Interface edits in a minibinder against a GFA family protein

The target, a GFA family protein from Paracoccaceae: MRELPEFSGRCQCGAVKYSVSAGFGKANVCFCNMCKRATGSEVPSFISVPRERVTWYGTPAVYSSSDIATRGFCAKCGTPLYYAGNDSDTWGLAAGTADVSISPDVVFYYNQHPEWLASLDDLPRPDFEASACSGDDQSA

The starting design, a 65-residue minibinder: GYENMTKKERARQAIAEAIEKFPDFPGEAYQLYDTYTYETGDDDPTPEELIAYLEEQFAEYEAAR

The two are predicted to dock like this:
Amino acid sequence: MRELPEFSGRCQCGAVKYSVSAGFGKANVCFCNMCKRATGSEVPSFISVPRERVTWYGTPAVYSSSDIATRGFCAKCGTPLYYAGNDSDTWGLAAGTADVSISPDVVFYYNQHPEWLASLDDLPRPDFEASACSGDDQSA
Amino acid sequence: GYENMTKKERARQAIAEAIEKFPDFPGEAYQLYDTYTYETGDDDPTPEELIAYLEEQFAEYEAAR
């Protein structure tokens, strides 16, 4: 575990927000099929922080992920917000909801990662400036 | 008592023993338990079965580095 800065996060629509005080925490990626389906992501990532360091603004909707855990999401926009063991002292905040980038400390179920992830840096990047200029020039 | 432990109480015990074995991952022990039951279909593991599975997963992680 390491020192994390103070940060905030929110769902897509802003109906549910949170703040996290500075302190001890960590982040993970989990390639298990449960996390992929629950988040709709091939690269699910979570920031694990003590519950007492998180202040919620708005209320996540919640469902039982299993007999021992719940998952929170925004009822308005559907954004997955957290995983939490029912008796756990931590929130597993969905990392994509955070307003900062926190590097993962660990990967679970690495052998289930998508094959394309190894070539992420090799994927073509759109030339938005050339495309935008071309589109703007042709709009007349 | 012990002879009357529910499945949920056994799950809590298995998670607690996993936390003792892997103390750096206390919140993640719940996540990893859930993943075990989801991926294997075994919804009532002993602590030993859960820990053995996690050790195997960590060995694969180490080998993939």

The site spans target strands bearing Y83 and F108, a helical patch at target N33, M34 and R37, and loops carrying target I68, D87 and Y109. The binder's second helix lies across it, flanked by helices 1 and 3. All structures and outcomes here are computed predictions, not measurements. Each mutant is built on and compared with the working design, the best so far, and residues belong to the binder unless marked as the target's.

Under Y30R/Y53H, predicted affinity goes down. In helix 2, Y30 rests against target I68, G85, D87 and S88, whereas arginine keeps only target S88. In helix 3, H53 stays against target Y109 and adds a hydrogen bond to it, so the lost packing at position 30 seems the likelier cause.

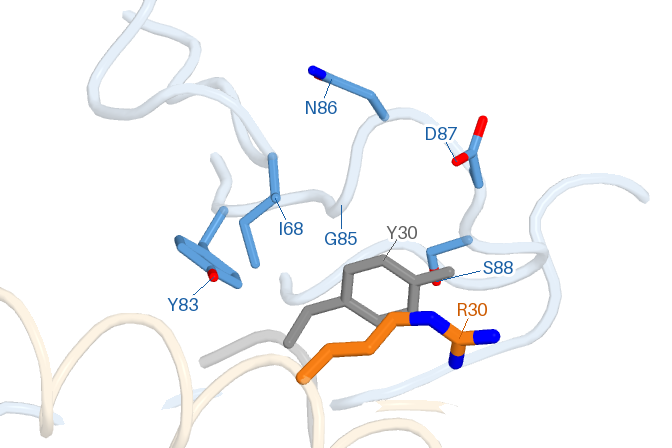
Y30R, with the old side chain in gray, the new one in orange, and target residues including I68, Y83, D87 and S88 in blue. In every panel, a dashed line is a polar contact in that particular model; the description keeps to bonds found in a majority of the models.

For D24Y/D34N/Y38F, predicted affinity is much worse, and the binder cannot be reliably placed. Loop residue D24 had hydrogen-bonded to target K26 through the backbone. In helix 2, D34 had bonded to target S66 and Y83, and Y38 to target R37. Removing the carboxylate and the hydroxyl may undermine this network despite the similar shapes.

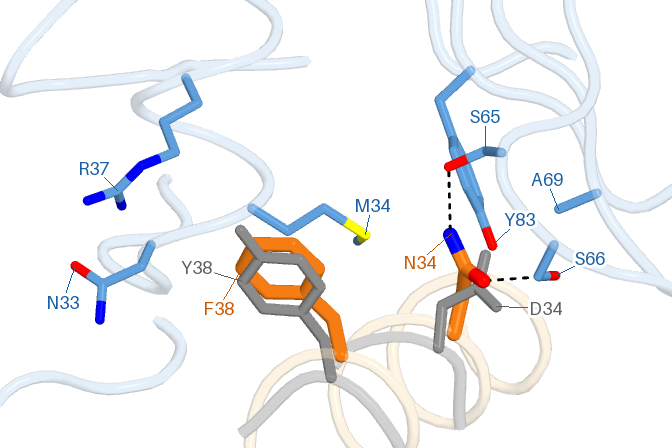
D34N and Y38F with target M34, R37, S66 and Y83.

Compared with the working design, E28D/Y30L/E39Q produces looser predicted binding. The shorter D28 in helix 2 only grazes target F108, and L30 meets target I68, Y83 and G85 without the tyrosine's hydrogen bonds. Farther along the helix, Q39 keeps the bonds to target N33 and adds target C32 and Q112. The contacts single out no edit as the cause.

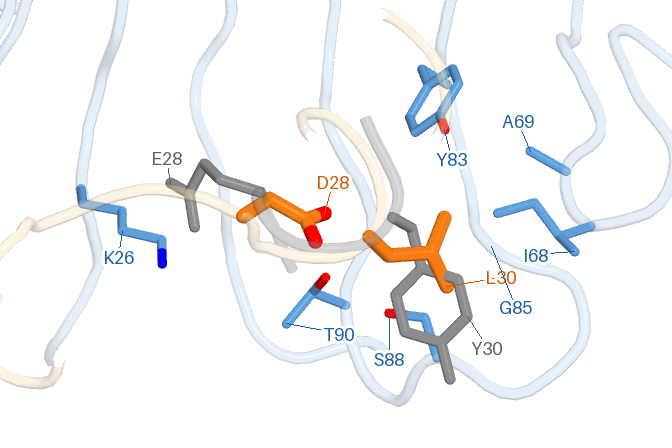
Y30L and E28D with target K26, I68, Y83 and G85.

Here E28P/E39D lowers predicted binding. P28 still touches target F108, but D39 loses the glutamate's hydrogen bonds to target N33. Aspartate keeps the charge and probably lacks the reach, although proline may also disturb the helix.

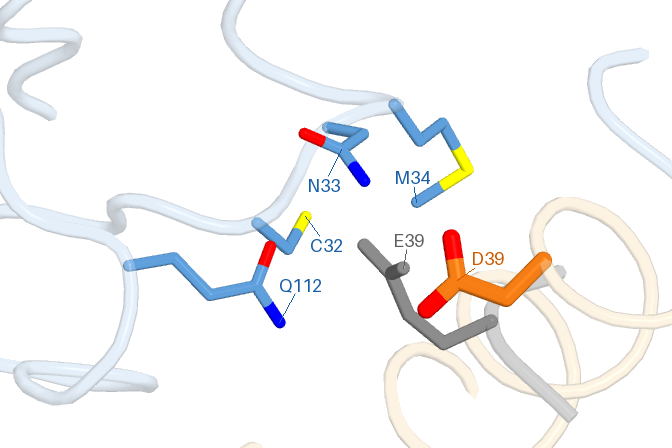
E39D with target C32, N33, M34 and Q112.

Under L32N/Y33F/D34Y, modelled affinity drops sharply, leaving no dependable binding mode. In helix 2, L32 had lain against target F108 and Y109, and Y33 against target I68. Asparagine is a poor match for an aromatic surface, and tyrosine may be too large for the space D34 fills beside target S66 and Y83.

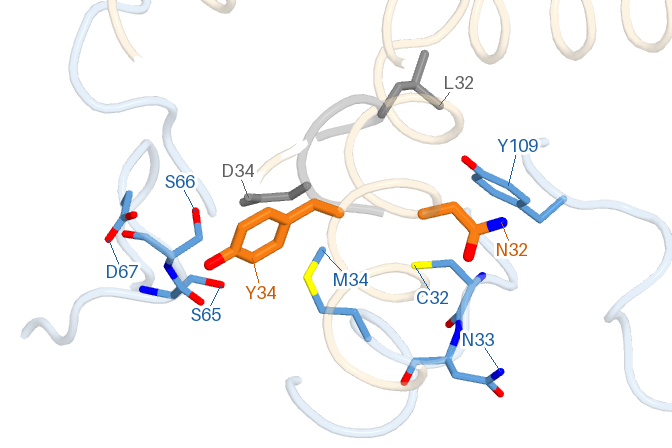
D34Y and L32N laid onto the earlier design's pose, with target M34, S66 and Y109.

For E28W/L32S, predicted affinity is worse. W28 preserves the contact with target F108, but S32 loses it and scarcely reaches target Y109. F58 in helix 3 also leaves target F108, suggesting that the hydrophobic cluster around that ring loosens.

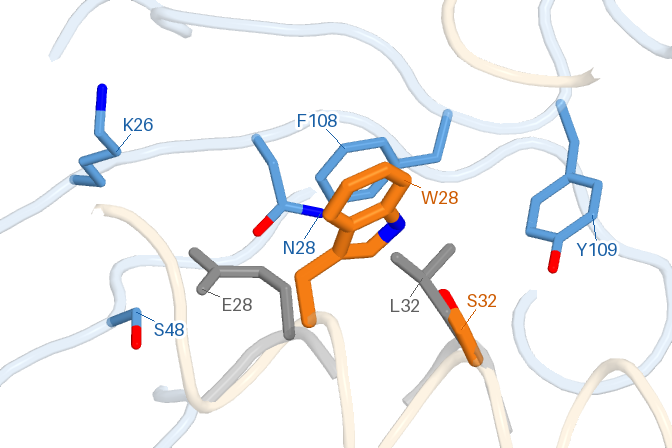
E28W and L32S with target K26, N28, F108 and Y109.

Relative to the working design, G27S/T35S/E60I produces tighter predicted binding. Early in helix 2, where glycine offered little, S27 hydrogen-bonds to target S48 and touches target T90. S35 keeps target C32 and Y109 with less bulk, while I60 in helix 3 still touches target N111 but gives up its hydrogen bond. Q31 gains a bond to target N28. Helix 2 may seat better, though no edit is isolated, and all three are carried forward.

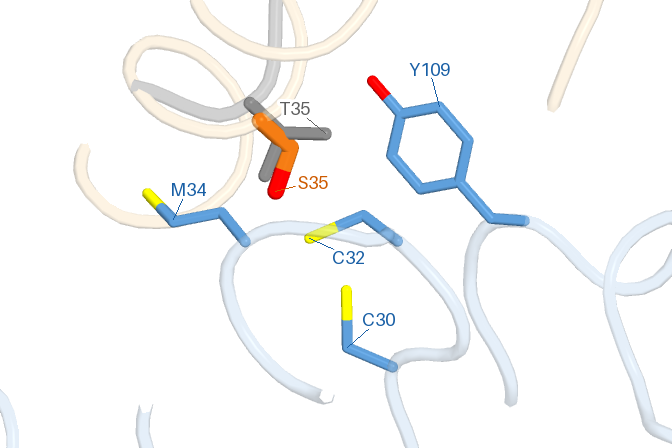
T35S with target C30, C32, M34 and Y109.

Here P26E/Q31N/Y38Q lowers expected binding. Position 26 has no lasting target contact in either form. The shorter N31 loses the hydrogen bond to target N28. Q38 bonds to the backbone of target M34 but forfeits the ring's packing and the bond to target R37. These losses appear to outweigh a new salt bridge from E28 to target K26.

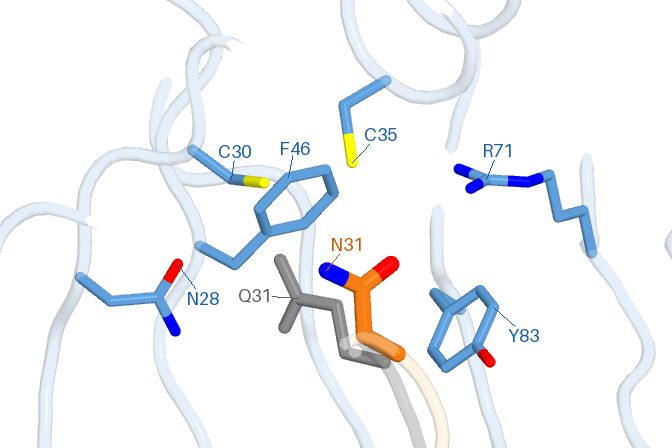
Q31N with target N28, C30, F46 and Y83.

Under E28W/D34K/Y38I, predicted affinity falls steeply, and the binder's placement becomes uncertain. Lysine puts a long, positive side chain where aspartate can accept hydrogen bonds from target S66 and Y83, and isoleucine cannot reproduce the bond from Y38 to target R37. Either could contribute, as could the bulk of W28 near target F108.

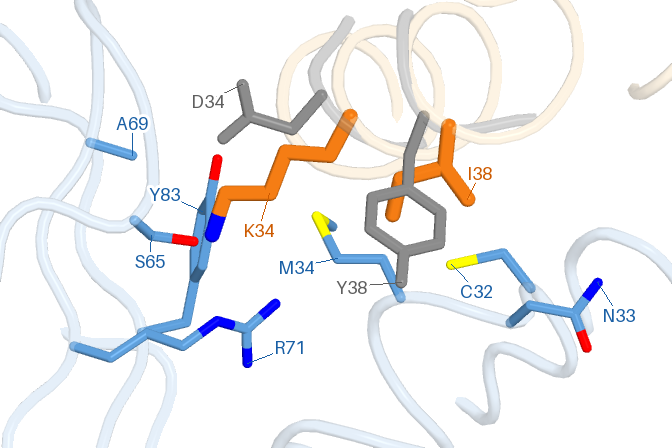
D34K and Y38I laid onto the earlier design's pose, with target N33, M34, R71 and Y83.

For R12K/L32S/Y36I, computed affinity is far worse, with no trustworthy complex. R12 in helix 1 had formed a salt bridge with target D87, L32 had contacted target F108, and Y36 in helix 2 had a backbone hydrogen bond to target Y109. Since lysine retains the charge, losing the hydrophobic leucine is a plausible cause, though not an isolated one.

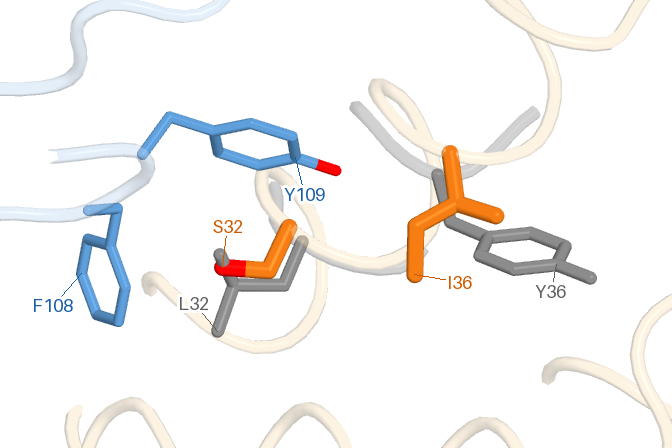
L32S and Y36I with target F108 and Y109.

Against the working design, S35L/E39F/I60F produces far looser predicted binding, without a well-defined arrangement. Leucine may crowd the space between target C32 and Y109, and F39 cannot supply the glutamate's hydrogen bonds to target N33. The effect of F60, near target N111, cannot be separated from these.

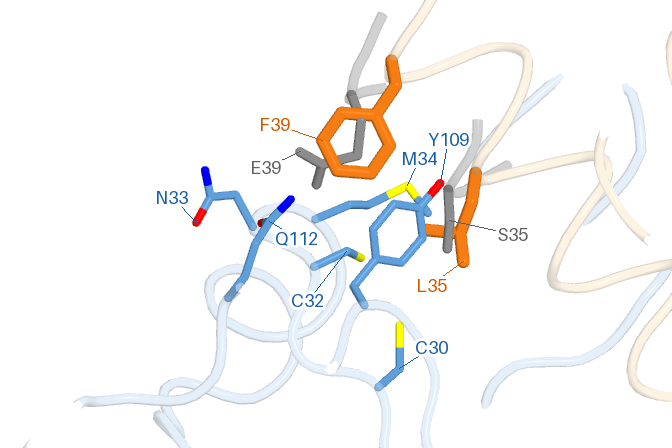
E39F and S35L with target C32, N33, Y109 and Q112.

Here L32R/E39S/I60M greatly lowers predicted binding, and no reliable docking emerges. Arginine brings a charge to the hydrophobic contact with target F108, while serine is probably too short to reach target N33. M60 is the milder change chemically, replacing a nonpolar contact with target N111.

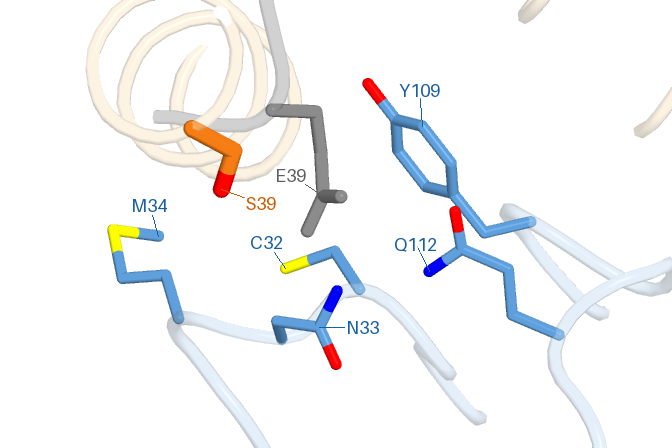
E39S laid onto the earlier design's pose, with target C32, N33, Y109 and Q112.

Under I15A/F25I/L32V, modelled affinity goes down sharply. A15 in helix 1 loses target I68, I25 in the loop no longer sits firmly on target V106 and F108, and V32 leaves target F108. All three remain nonpolar but shrink, which suggests that hydrophobicity is of little use without enough reach.

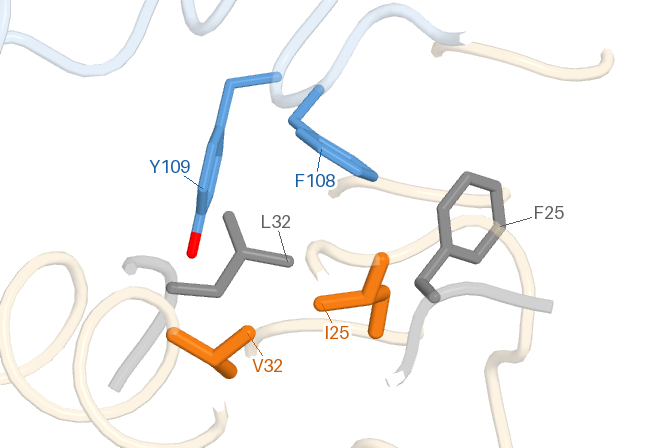
F25I and L32V with target F108 and Y109, the old binder laid onto the new pose.

For F25Y/Y53N, predicted affinity improves. N53 replaces ring packing against target Y109 with a hydrogen bond, while Y25 only brushes target K26 and V106. Elsewhere, L32 regains target Y109, Q57 bonds to that residue's backbone, and E39 bonds to target Q112, although Y36 and I60 lose contacts. A better fit around target Y109 may account for the gain. Both edits join the working design.

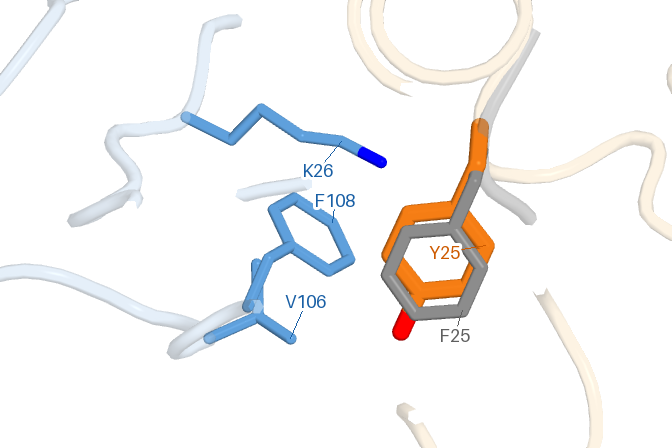
F25Y with target K26, V106 and F108.

Compared with the working design, E28D/Y30L/F58L produces tighter predicted binding. D28 hydrogen-bonds to target N28 while keeping target F108, and L30 nestles against target I68, Y83 and G85. L58 retains target F108, now joined there by L54. E28D/Y30L fared worse alongside E39Q on the starting design, so its value appears to depend on the accompanying residues. All three edits are kept.

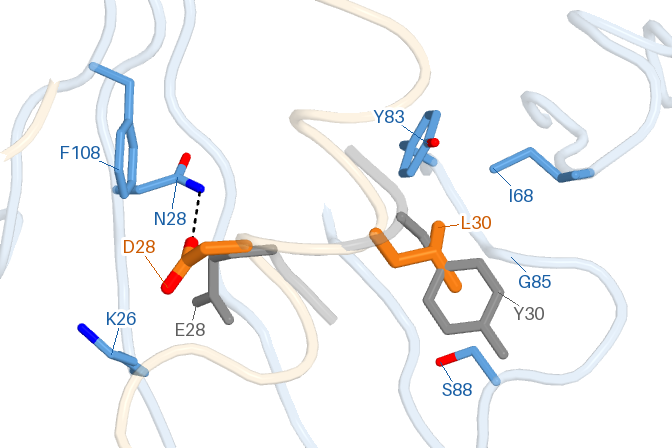
Y30L and E28D with target N28, I68, Y83, G85 and F108.

Here A11R/D24E/D28E strongly lowers predicted binding. R11 in helix 1 reaches target I68, E24 makes a backbone hydrogen bond to target K26, and E28 forms a salt bridge with the same lysine. However, positions 28 and 31 lose their bonds to target N28, and R12 loses its salt bridge with target D87. The lost interactions seem worth more than the new ones.

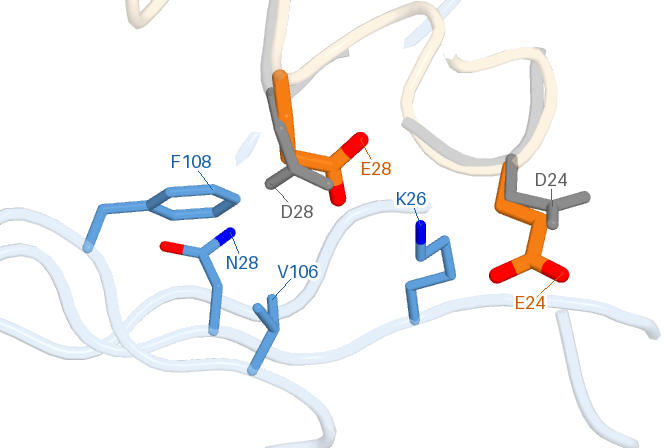
D28E and D24E with target K26, N28, V106 and F108.

Under Y38F/I60E, expected affinity goes down by a wide margin. F38 still lies against target N33 and M34 but lacks the hydroxyl to bond with target R37. E60 recovers the hydrogen bond to target N111, yet L54 and L58 come away from target F108. Both the missing hydroxyl and a shift of helix 3 may contribute.

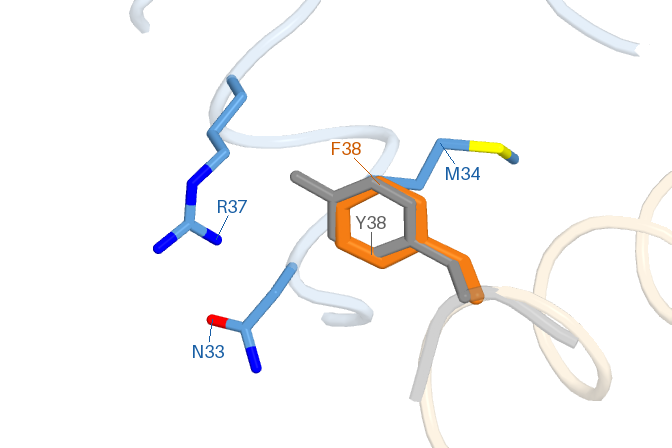
Y38F with target N33, M34 and R37.

For R12Y/S35K, predicted affinity is much worse, and the binder has no credible position on the target. Tyrosine cannot form the salt bridge with target D87, and lysine is probably too long for the serine's place beside target C32 and Y109.

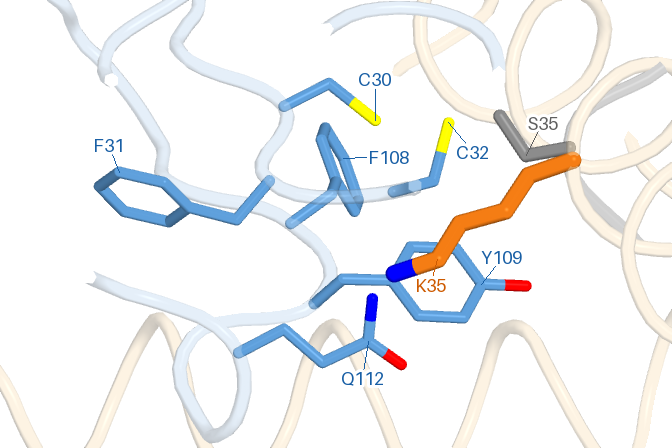
S35K laid onto the earlier design's pose, with target C30, C32, F108 and Y109.

The best design overall carries F25Y/G27S/E28D/Y30L/T35S/Y53N/F58L/E60I. It is predicted to bind far better than the starting design, and its interface is modelled with confidence.

Its sequence: GYENMTKKERARQAIAEAIEKFPDYPSDALQLYDSYTYETGDDDPTPEELIANLEEQLAIYEAAR

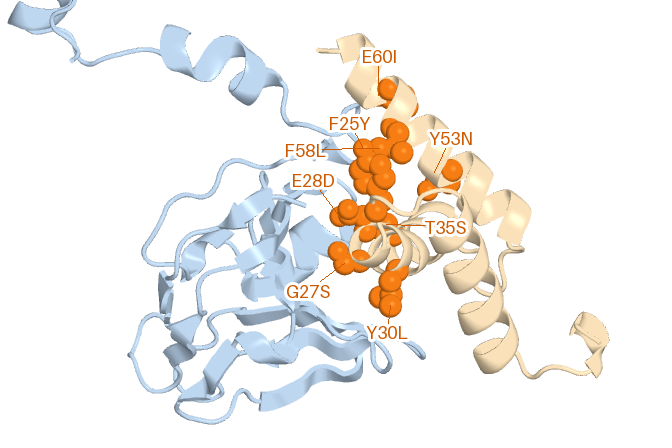
The whole final complex, with the target in pale blue, the binder in pale orange, and side chains that differ from the start as orange spheres.

The predictions favor an interface carried by helix 2, with polar side chains of closely matched length. S27 bonds to target S48, D28 and Q31 to target N28, D34 to target S66 and Y83, Y38 to target R37, and E39 to target N33 and Q112. Between them, leucine suits position 32 against target F108 and Y109, and a small serine suits position 35. L30 covers target I68 and Y83 in the final context. On the flanks, the favored design pairs R12 with target D87, surrounds target F108 with Y25, L54 and L58, bonds N53 and Q57 to target Y109, and sets a nonpolar I60 against target Y110.

The predictions disfavor replacing D34, placing large side chains at position 35, making position 32 smaller or polar, removing the tyrosine at 38, and shortening Q31 or E39. Because every mutant combines edits, these preferences are inferred from patterns rather than established one position at a time.